Designing a minibinder against Spiroplasma dUTP diphosphatase

The target is dUTP diphosphatase from Spiroplasma, with the sequence: MLEKDQLLYLSKKQEELDSYIMNSQNLTLNDEIDNMKLVALLVELSEFINECRAFKFWSKKPPSDKSVILEEFVDGLHFIISIGNDIMYNFSNFEYKNNNNKDLNEWSIEVYNMVMNFYNFKSHKNYQIMFNSFLNCLRILNYTTEDVLDSYNLKNATNFKRQDNNY

The starting binder, which is the first baseline, is: YAEQIIEILEYIMERVKGDKAIYDLAEQTYNIMVEGAKKGRIPYKEAQKLFKLLRRILRKVKDKDVRKALKEVFELLQKVLDEQEAADN

In silico complex, binder last:
């Protein structure tokens, strides 16, 4: 799973992107932006779940390609790291724990619940629980930390290019 | 840990006394912590309010020294609540 140095790297890279976006849009953090980030996280989680297709009991179509699924996961990772930075979460304190979800459907229900728990009580503990839940799908999908970091760096570069083009 | 938080909040209050909005938030945080230390426990709803108050202060403060002090308060507060939970078990 992601190690402390890798988490600190992600936190730093996300802070750079977030500062760039906020300055480019002349924005400061407020309650509305906090809510927008949580809604964005929920949307990206749902897009990830949709590409995994595990809930579509009526369809025989296989999951999307790994690169597509990983891209949607990383979109969620950008927002969940950003949220942690906004509350000064110390990623060196993070301890990954296997939450024993058996499949992606159990995982999906759990992660939605943990996002709502964090919304209701925005403590460092509830953030850590939410982030841990989010990462547990990597165990179920058998995705490596290298897969995640490579996809994150590619997406991060793309996000800077979009902001440079005023979008 | 509660005593450390109280000392840091006194520092913050002194540094922000020129800004009534920030000072009032810091004073509310201080009062909750003092009452919690006095009773030896912070109720769940007061703990939620503490994190909310700290976030509001963080949004308003630009001073790097005050922001660093706030980061320490966030971490210490979680430690207080972790100790409180462990004692309950």
């Amino acid at each position: 799973m992601l190690e402390k140095d890798q988490l600190l790297y992600l936190s730093k890279k996300q802070e750079e992107l977030d500062s760039y976006i906020m300055n480019s849009q002349n924005l400061t953090l407020n309650d509305e932006i906090d809510n927008m980030k949580l809604v964005a996280l929920l949307v990206e989680l749902s897009e990830f779940i949709n590409e995994c297709r595990a809930f579509k009991f009526w369809s025989k179509k296989p999951p999307s390609d790994k690169s597509v699924i990983l891209e949607e996961f990383v979109d969620g990772l950008h927002f969940i790291i950003s949220i942690g930075n906004d509350i000064m979460y110390n990623f060196s304190n993070f301890e990954y724990k296997n939450n024993n979800n058996k499949d992606l459907n159990e995982w999906s229900i759990e992660v939605y619940n943990m996002v709502m728990n964090f919304y209701n009580f925005k403590s460092h503990k509830n953030y850590q629980i939410m982030f841990n839940s989010f990462l547990n799908c990597l165990r179920i999908l058998n995705y490596t930390t290298e897969d995640v970091l490579d996809s994150y760096n590619l997406k991060n570069a793309t996000n800077f290019k979009r902001q440079d083009n005023n979008y | 840990y509660a005593e450390q938080i109280i000392e840091i909040l006194e520092y913050i209050m002194e540094r922000v006394k020129g800004d009534k909005a920030i000072y009032d938030l810091a004073e509310q945080t201080y009062n909750i912590m003092v009452e919690g230390a006095k009773k030896g426990r912070i109720p769940y709803k007061e703990a939620q309010k503490l994190f909310k108050l700290l976030r509001r202060i963080l949004r308003k403060v630009k001073d790097k020294d005050v922001r660093k002090a706030l980061k320490e308060v966030f971490e210490l507060l979680q430690k207080v609540l972790d100790e409180q939970e462990a004692a309950d078990n």

All structures and outcomes here are a model's predictions, and none has been measured in an experiment.

What happens if the binder takes two substitutions, Gln48 to Leu in helix 3 and Phe74 to Gln in helix 4? The baseline has no reliable placement on the target, so neither residue has known partners. The variant is less likely to bind, by the model, and is dropped. Its placement is also uncertain, and the effects of the two substitutions cannot be separated.

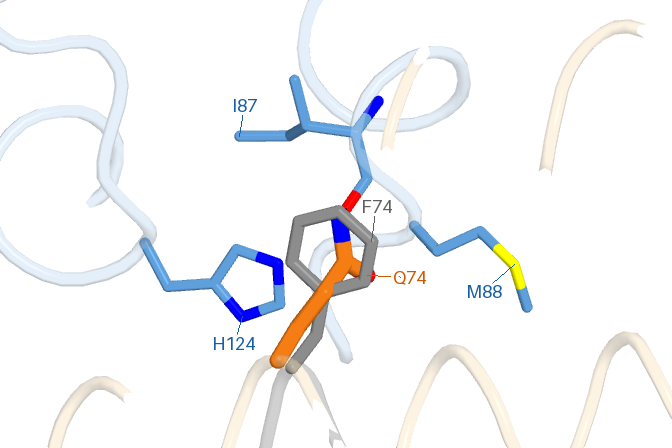
Phe74 to Gln with target Ile87, Met88 and His124; in close-ups the old side chain is gray, the new one orange and target residues blue. The close-ups each come from a single predicted structure, whose polar contacts are dashed; some don't hold up in repeat predictions, and the text doesn't count them.

How does Lys71 to Tyr, in binder helix 4, compare with the baseline? The lysine's contacts are likewise unknown. This substitution is predicted to be deleterious and is not kept. It trades a flexible, charged side chain for an aromatic one, but no dependable structure shows why that matters.

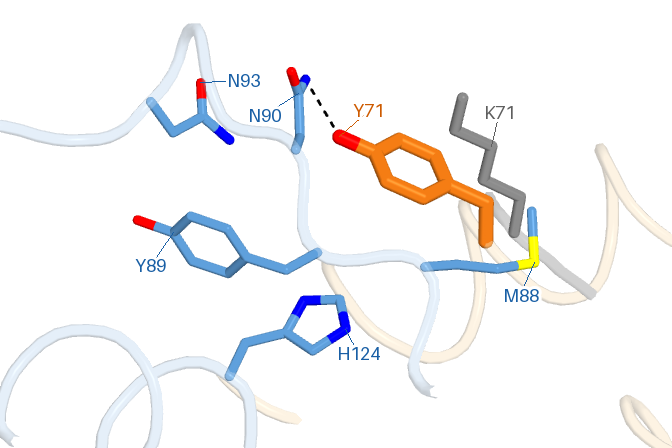
Lys71 to Tyr with target Met88, Tyr89, Asn90, Asn93 and His124.

What about Gln48 to Tyr alone, again with no contacts to go on? Predicted affinity decreases, so the glutamine stays. The binding geometry remains unresolved and offers no explanation.

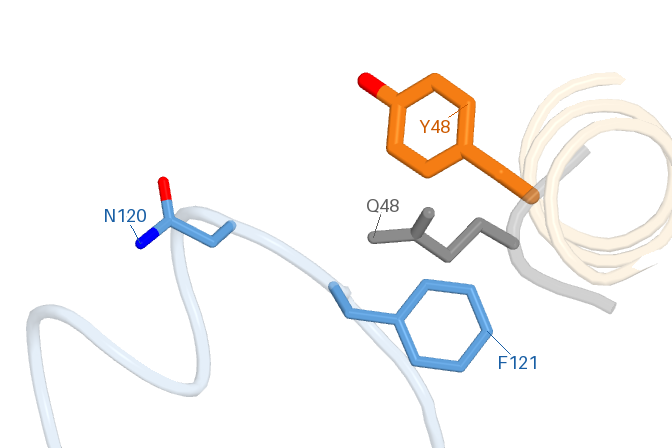
Gln48 to Tyr with target Asn120 and Phe121.

What follows from Tyr44 to Trp, which enlarges an aromatic side chain in binder helix 3 whose partners are unknown? The substitution is predicted to be neutral. The model still cannot place the binder reliably, and the baseline stands.

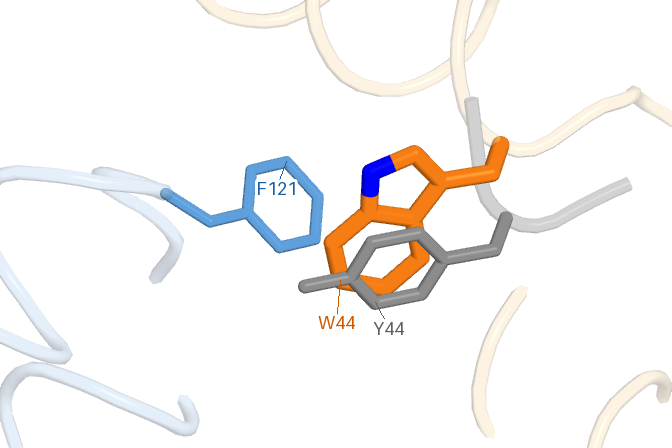
Tyr44 to Trp with target Phe121.

How does Gln78 to Arg, in binder helix 4, fare? The glutamine has no established contacts yet. The substitution is predicted to impair binding and is discarded. It adds length and positive charge, but the complex is too uncertain to blame either.

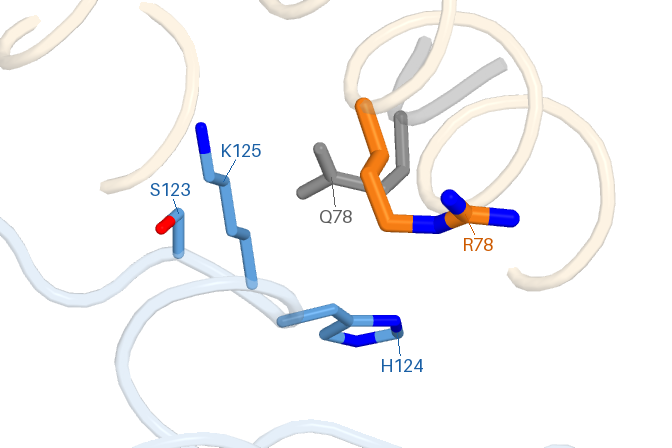
Gln78 to Arg with target Ser123, His124 and Lys125.

What is the effect of Leu58 to Ala, in binder helix 3? The leucine also has no assignable partners. The modelled interaction gets much stronger, and this variant becomes the baseline. The binder now has a well-defined placement, with Ala58 against target Met88. Leucine probably takes up too much room here, while a methyl group lets the helix approach the target.

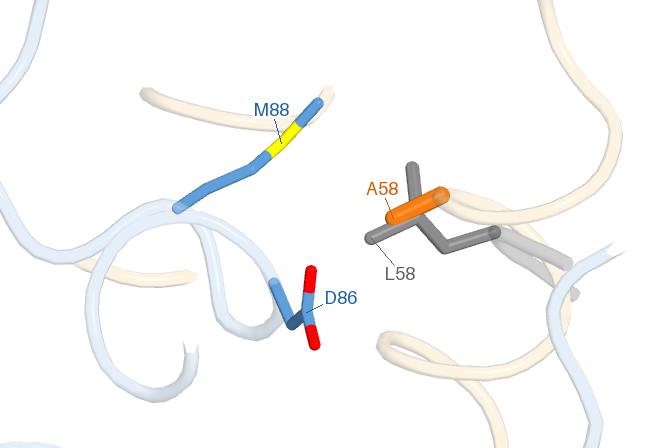
Leu58 to Ala with target Asp86 and Met88.

What if Arg55 to Lys, in helix 3, is combined with Glu85 to His, in helix 4? Binder Arg55 forms a salt bridge with target Asp34 and lies against target Ile87 and the like-charged Lys122, while binder Glu85 pairs with target Lys125. Predicted affinity decreases sharply, and neither substitution is kept. Lys55 retains the salt bridge and the Ile87 contact, and stays near the charge of Lys122 without packing against it. His85 only grazes Lys125, and binder Arg59 stops packing against target Asp31. The broken Glu85 salt bridge is a plausible cost, though either substitution could be responsible.

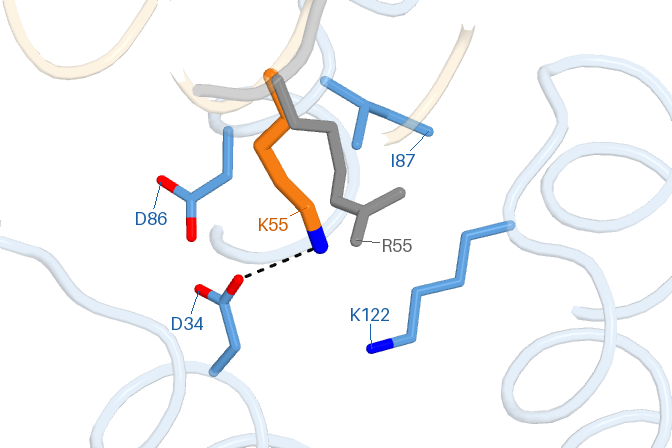
Arg55 to Lys with target Asp34, Asp86, Ile87 and Lys122.

How do Arg55 to Ile and Arg59 to His, both in helix 3, work together? Binder Arg55 has the contacts just described, and Arg59 rests against target Leu29, Asn30 and Asp31, forming salt bridges with Asp31 and Asp34. The pair is predicted to improve binding and enters the baseline. Ile55 packs against target Ile87 and Lys122, while His59 stays against Leu29 and Asn30 and hydrogen-bonds to Asp34. Three salt bridges disappear, so relief of the repulsion from Lys122 and a better nonpolar fit may outweigh them. Neither substitution can be credited alone.

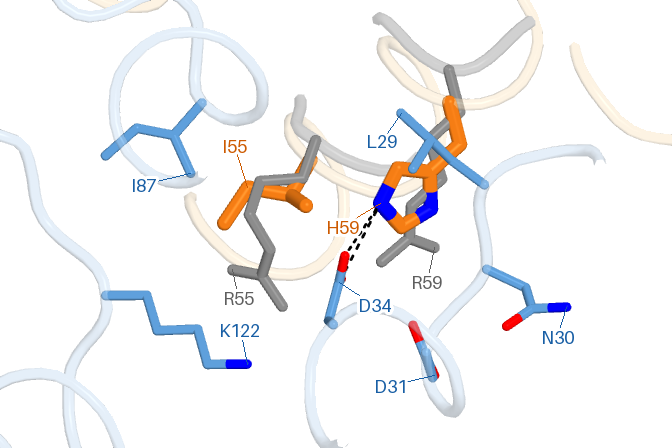
Arg55 to Ile and Arg59 to His with target Leu29, Asn30, Asp31, Asp34, Ile87 and Lys122.

What does Ala58 to Phe do, where the binder's alanine touches target Met88? The variant is far less likely to bind, by the model, so alanine stays. Phe58 reaches target Asp86 as well as Met88, and binder His59 and Phe74 pick up contacts. However, binder Arg67 and Leu70 lose Met88, and Phe74 loses target Ile87. As with leucine, bulk here seems to keep the binder from seating properly.

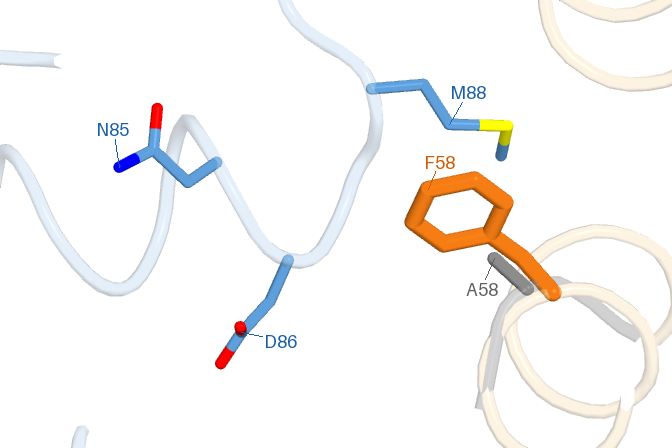
Ala58 to Phe with target Asn85, Asp86 and Met88.

And Leu70 to Trp, at a helix 4 position that also rests on target Met88? This is predicted to be strongly deleterious and is set aside. Trp70 hardly reaches Met88. Binder Asp82 gains a salt bridge to target Lys125, but Glu75 loses its hydrogen bond to target Asn90, and Gln78 loses its hold on target His124. The large ring probably shifts helix 4.

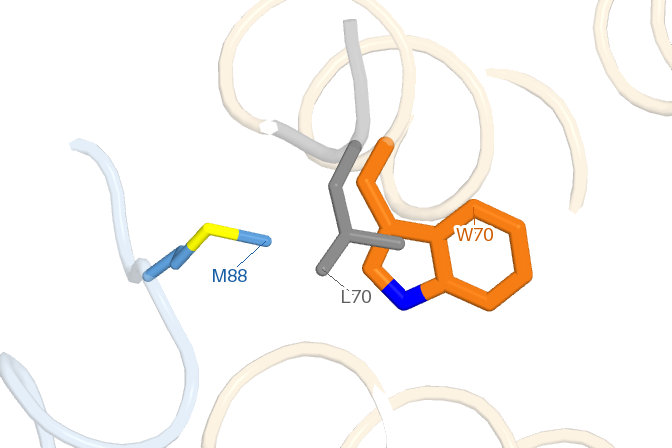
Leu70 to Trp with target Met88.

What comes of His59 to Lys? The binder's histidine touches target Leu29 and Asn30 and hydrogen-bonds to Asp34. The modelled interaction gets weaker, and histidine is retained. Lys59 keeps the packing, hydrogen-bonds to the Asn30 backbone and forms salt bridges with target Asp31 and Asp34, while binder Gln78 stops packing against target His124. These contacts do not readily explain the decline, though exposed salt bridges often give little once lost hydration and flexibility are paid for.

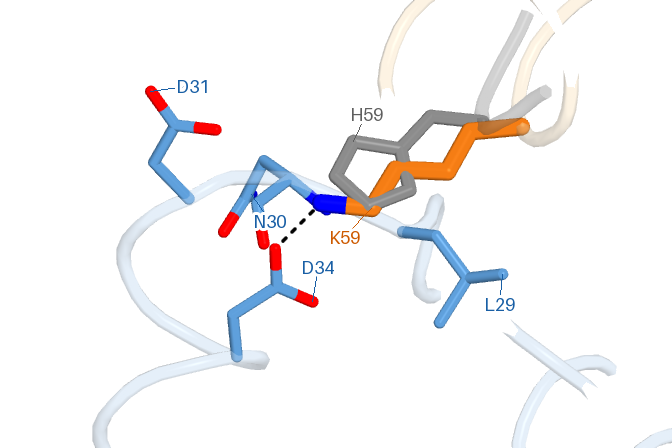
His59 to Lys with target Leu29, Asn30, Asp31 and Asp34.

How does the binder respond to Lys71 to Phe, given that the lysine lies along target Met88 and Asn90? Predicted affinity decreases, leaving the baseline unchanged. Phe71 touches the same residues, and binder Glu75 gains a hydrogen bond to target Asn93, so no lost contact accounts for the result. Taken with the earlier tyrosine, it suggests that a rigid ring suits this partly polar spot less than lysine does.

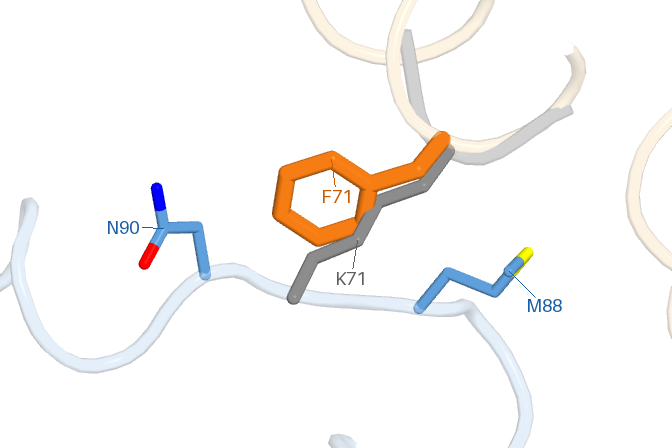
Lys71 to Phe with target Met88 and Asn90.

What about Phe51 to Trp, in helix 3, where the binder's ring lies against target Phe121, Lys122 and Ser123? The substitution is predicted to be beneficial and is carried forward. Trp51 keeps all three contacts and adds target His124. This loop apparently has room for the broader ring, which can cover more of it.

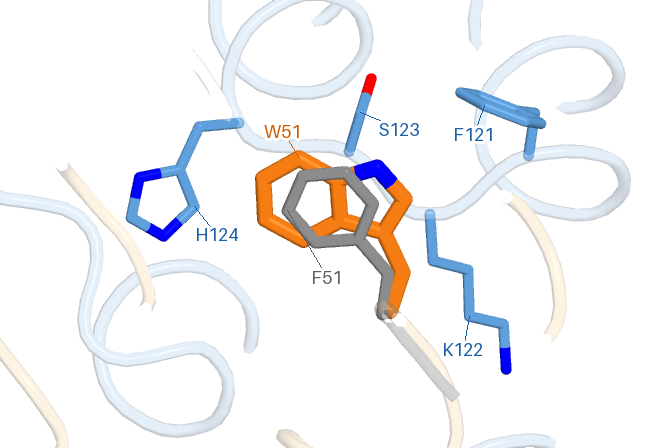
Phe51 to Trp with target Phe121, Lys122, Ser123 and His124.

What is the result of Gln78 to His? The binder's glutamine packs against target His124 and Lys125 and hydrogen-bonds to the backbone of both. The change is predicted to impair binding and is not adopted. His78 keeps the packing but makes neither hydrogen bond. Since arginine also fares poorly here, the reach and geometry of glutamine's amide probably matter.

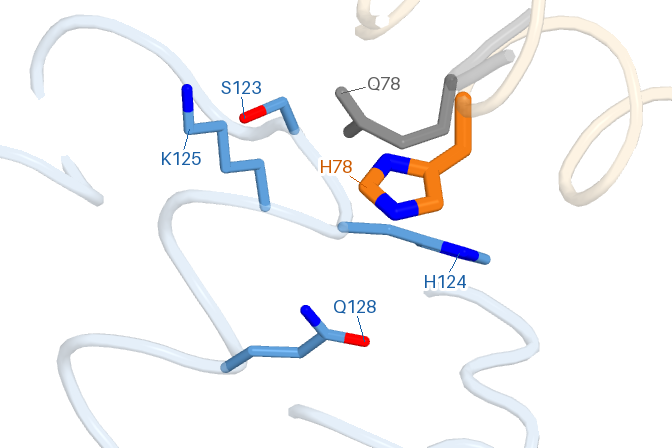
Gln78 to His with target Ser123, His124, Lys125 and Gln128.

What happens with Tyr44 to Phe, which removes the hydroxyl from a binder ring resting on target Phe121? Predicted affinity is about the same, and tyrosine stays. Phe44 keeps that contact, though binder Ala58 loses touch with target Met88. The hydroxyl seems dispensable, and the earlier tryptophan also suggests a tolerant position.

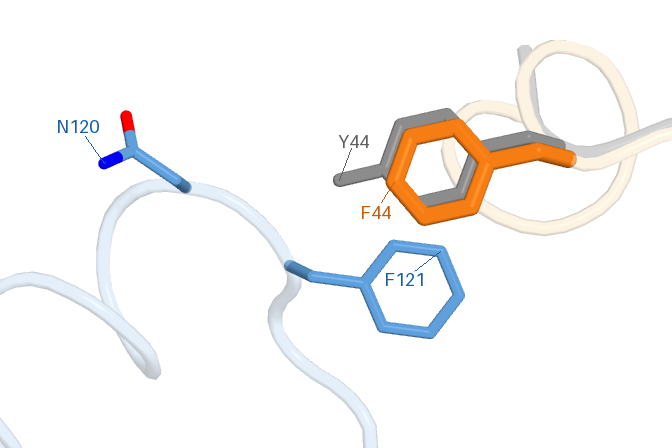
Tyr44 to Phe with target Asn120 and Phe121.

How does Phe74 to Met compare, when the binder's phenylalanine contacts target Ile87, Met88 and His124? The modelled interaction is essentially unchanged, and so is the baseline. Met74 loses His124 but holds the other two, suggesting that a sizeable nonpolar side chain is enough.

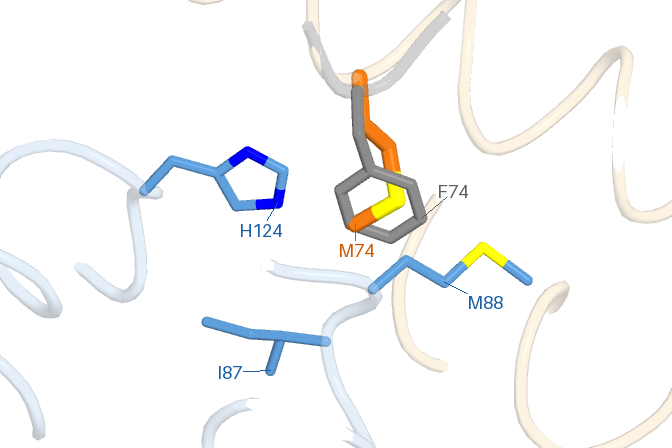
Phe74 to Met with target Ile87, Met88 and His124.

What if Phe74 to Gly is paired with Glu75 to Ala? Binder Phe74 has those same three partners, and its neighbour Glu75 hydrogen-bonds to target Asn90. The variant is much less likely to bind, by the model, and is dropped. Gly74 barely reaches target His124, Ala75 only brushes target Asn93 and His124, and binder Ala47 loses target Phe121. Lost packing, the missing hydrogen bond and glycine's tendency to loosen helices could all contribute.

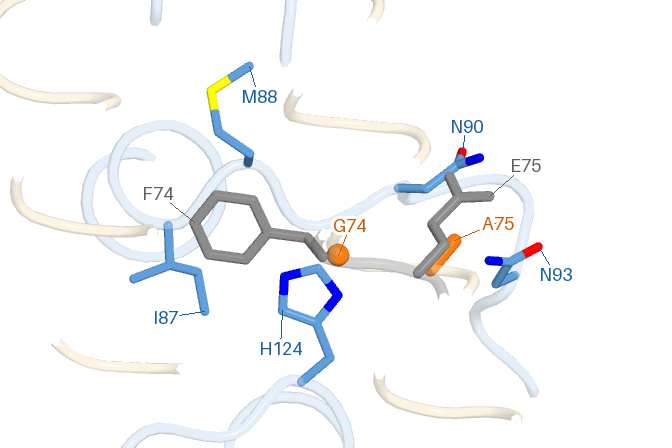
Phe74 to Gly and Glu75 to Ala with target Ile87, Met88, Asn90, Asn93 and His124.

The best design carries Phe51 to Trp, Arg55 to Ile, Leu58 to Ala and Arg59 to His. It has a confidently modelled interface and is predicted to bind far better than the starting binder.

Its sequence is: YAEQIIEILEYIMERVKGDKAIYDLAEQTYNIMVEGAKKGRIPYKEAQKLWKLLIRIAHKVKDKDVRKALKEVFELLQKVLDEQEAADN

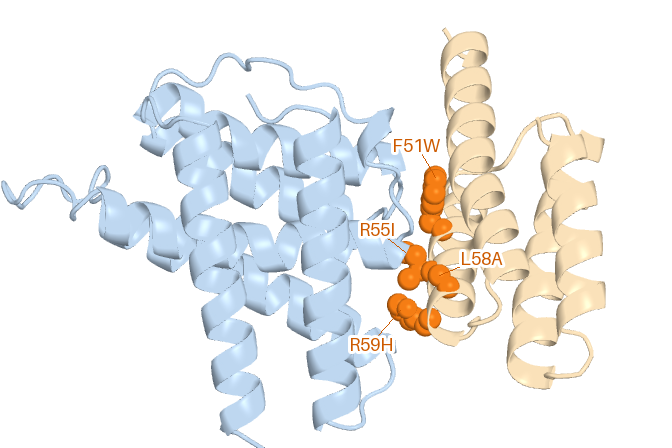
The final complex, with the target pale blue, the binder pale orange and side chains that differ from the start as orange spheres.

Against this target, the predictions favor a close nonpolar fit of binder helices 3 and 4 around target Ile87 and Met88. That means a small alanine at binder position 58, leucine at 70 and phenylalanine or methionine at 74. Along target Phe121 to His124, they favor a broad tryptophan at binder position 51, while 44 appears to accept different aromatic rings. Ile55 with His59 is preferred to two arginines, even beside the target's aspartates.

The predictions also favor glutamine at binder positions 48 and 78, where it bonds to the target backbone at Asn120 and at His124 and Lys125, respectively. Binder Glu75 and Glu85, facing target Asn90 and Lys125, look worth keeping, although neither is tested alone. The choices to avoid, by the model, are bulk at binder position 58, tryptophan at 70, aromatic rings at 71, lysine at 59 and stripping the side chains from 74 and 75 together.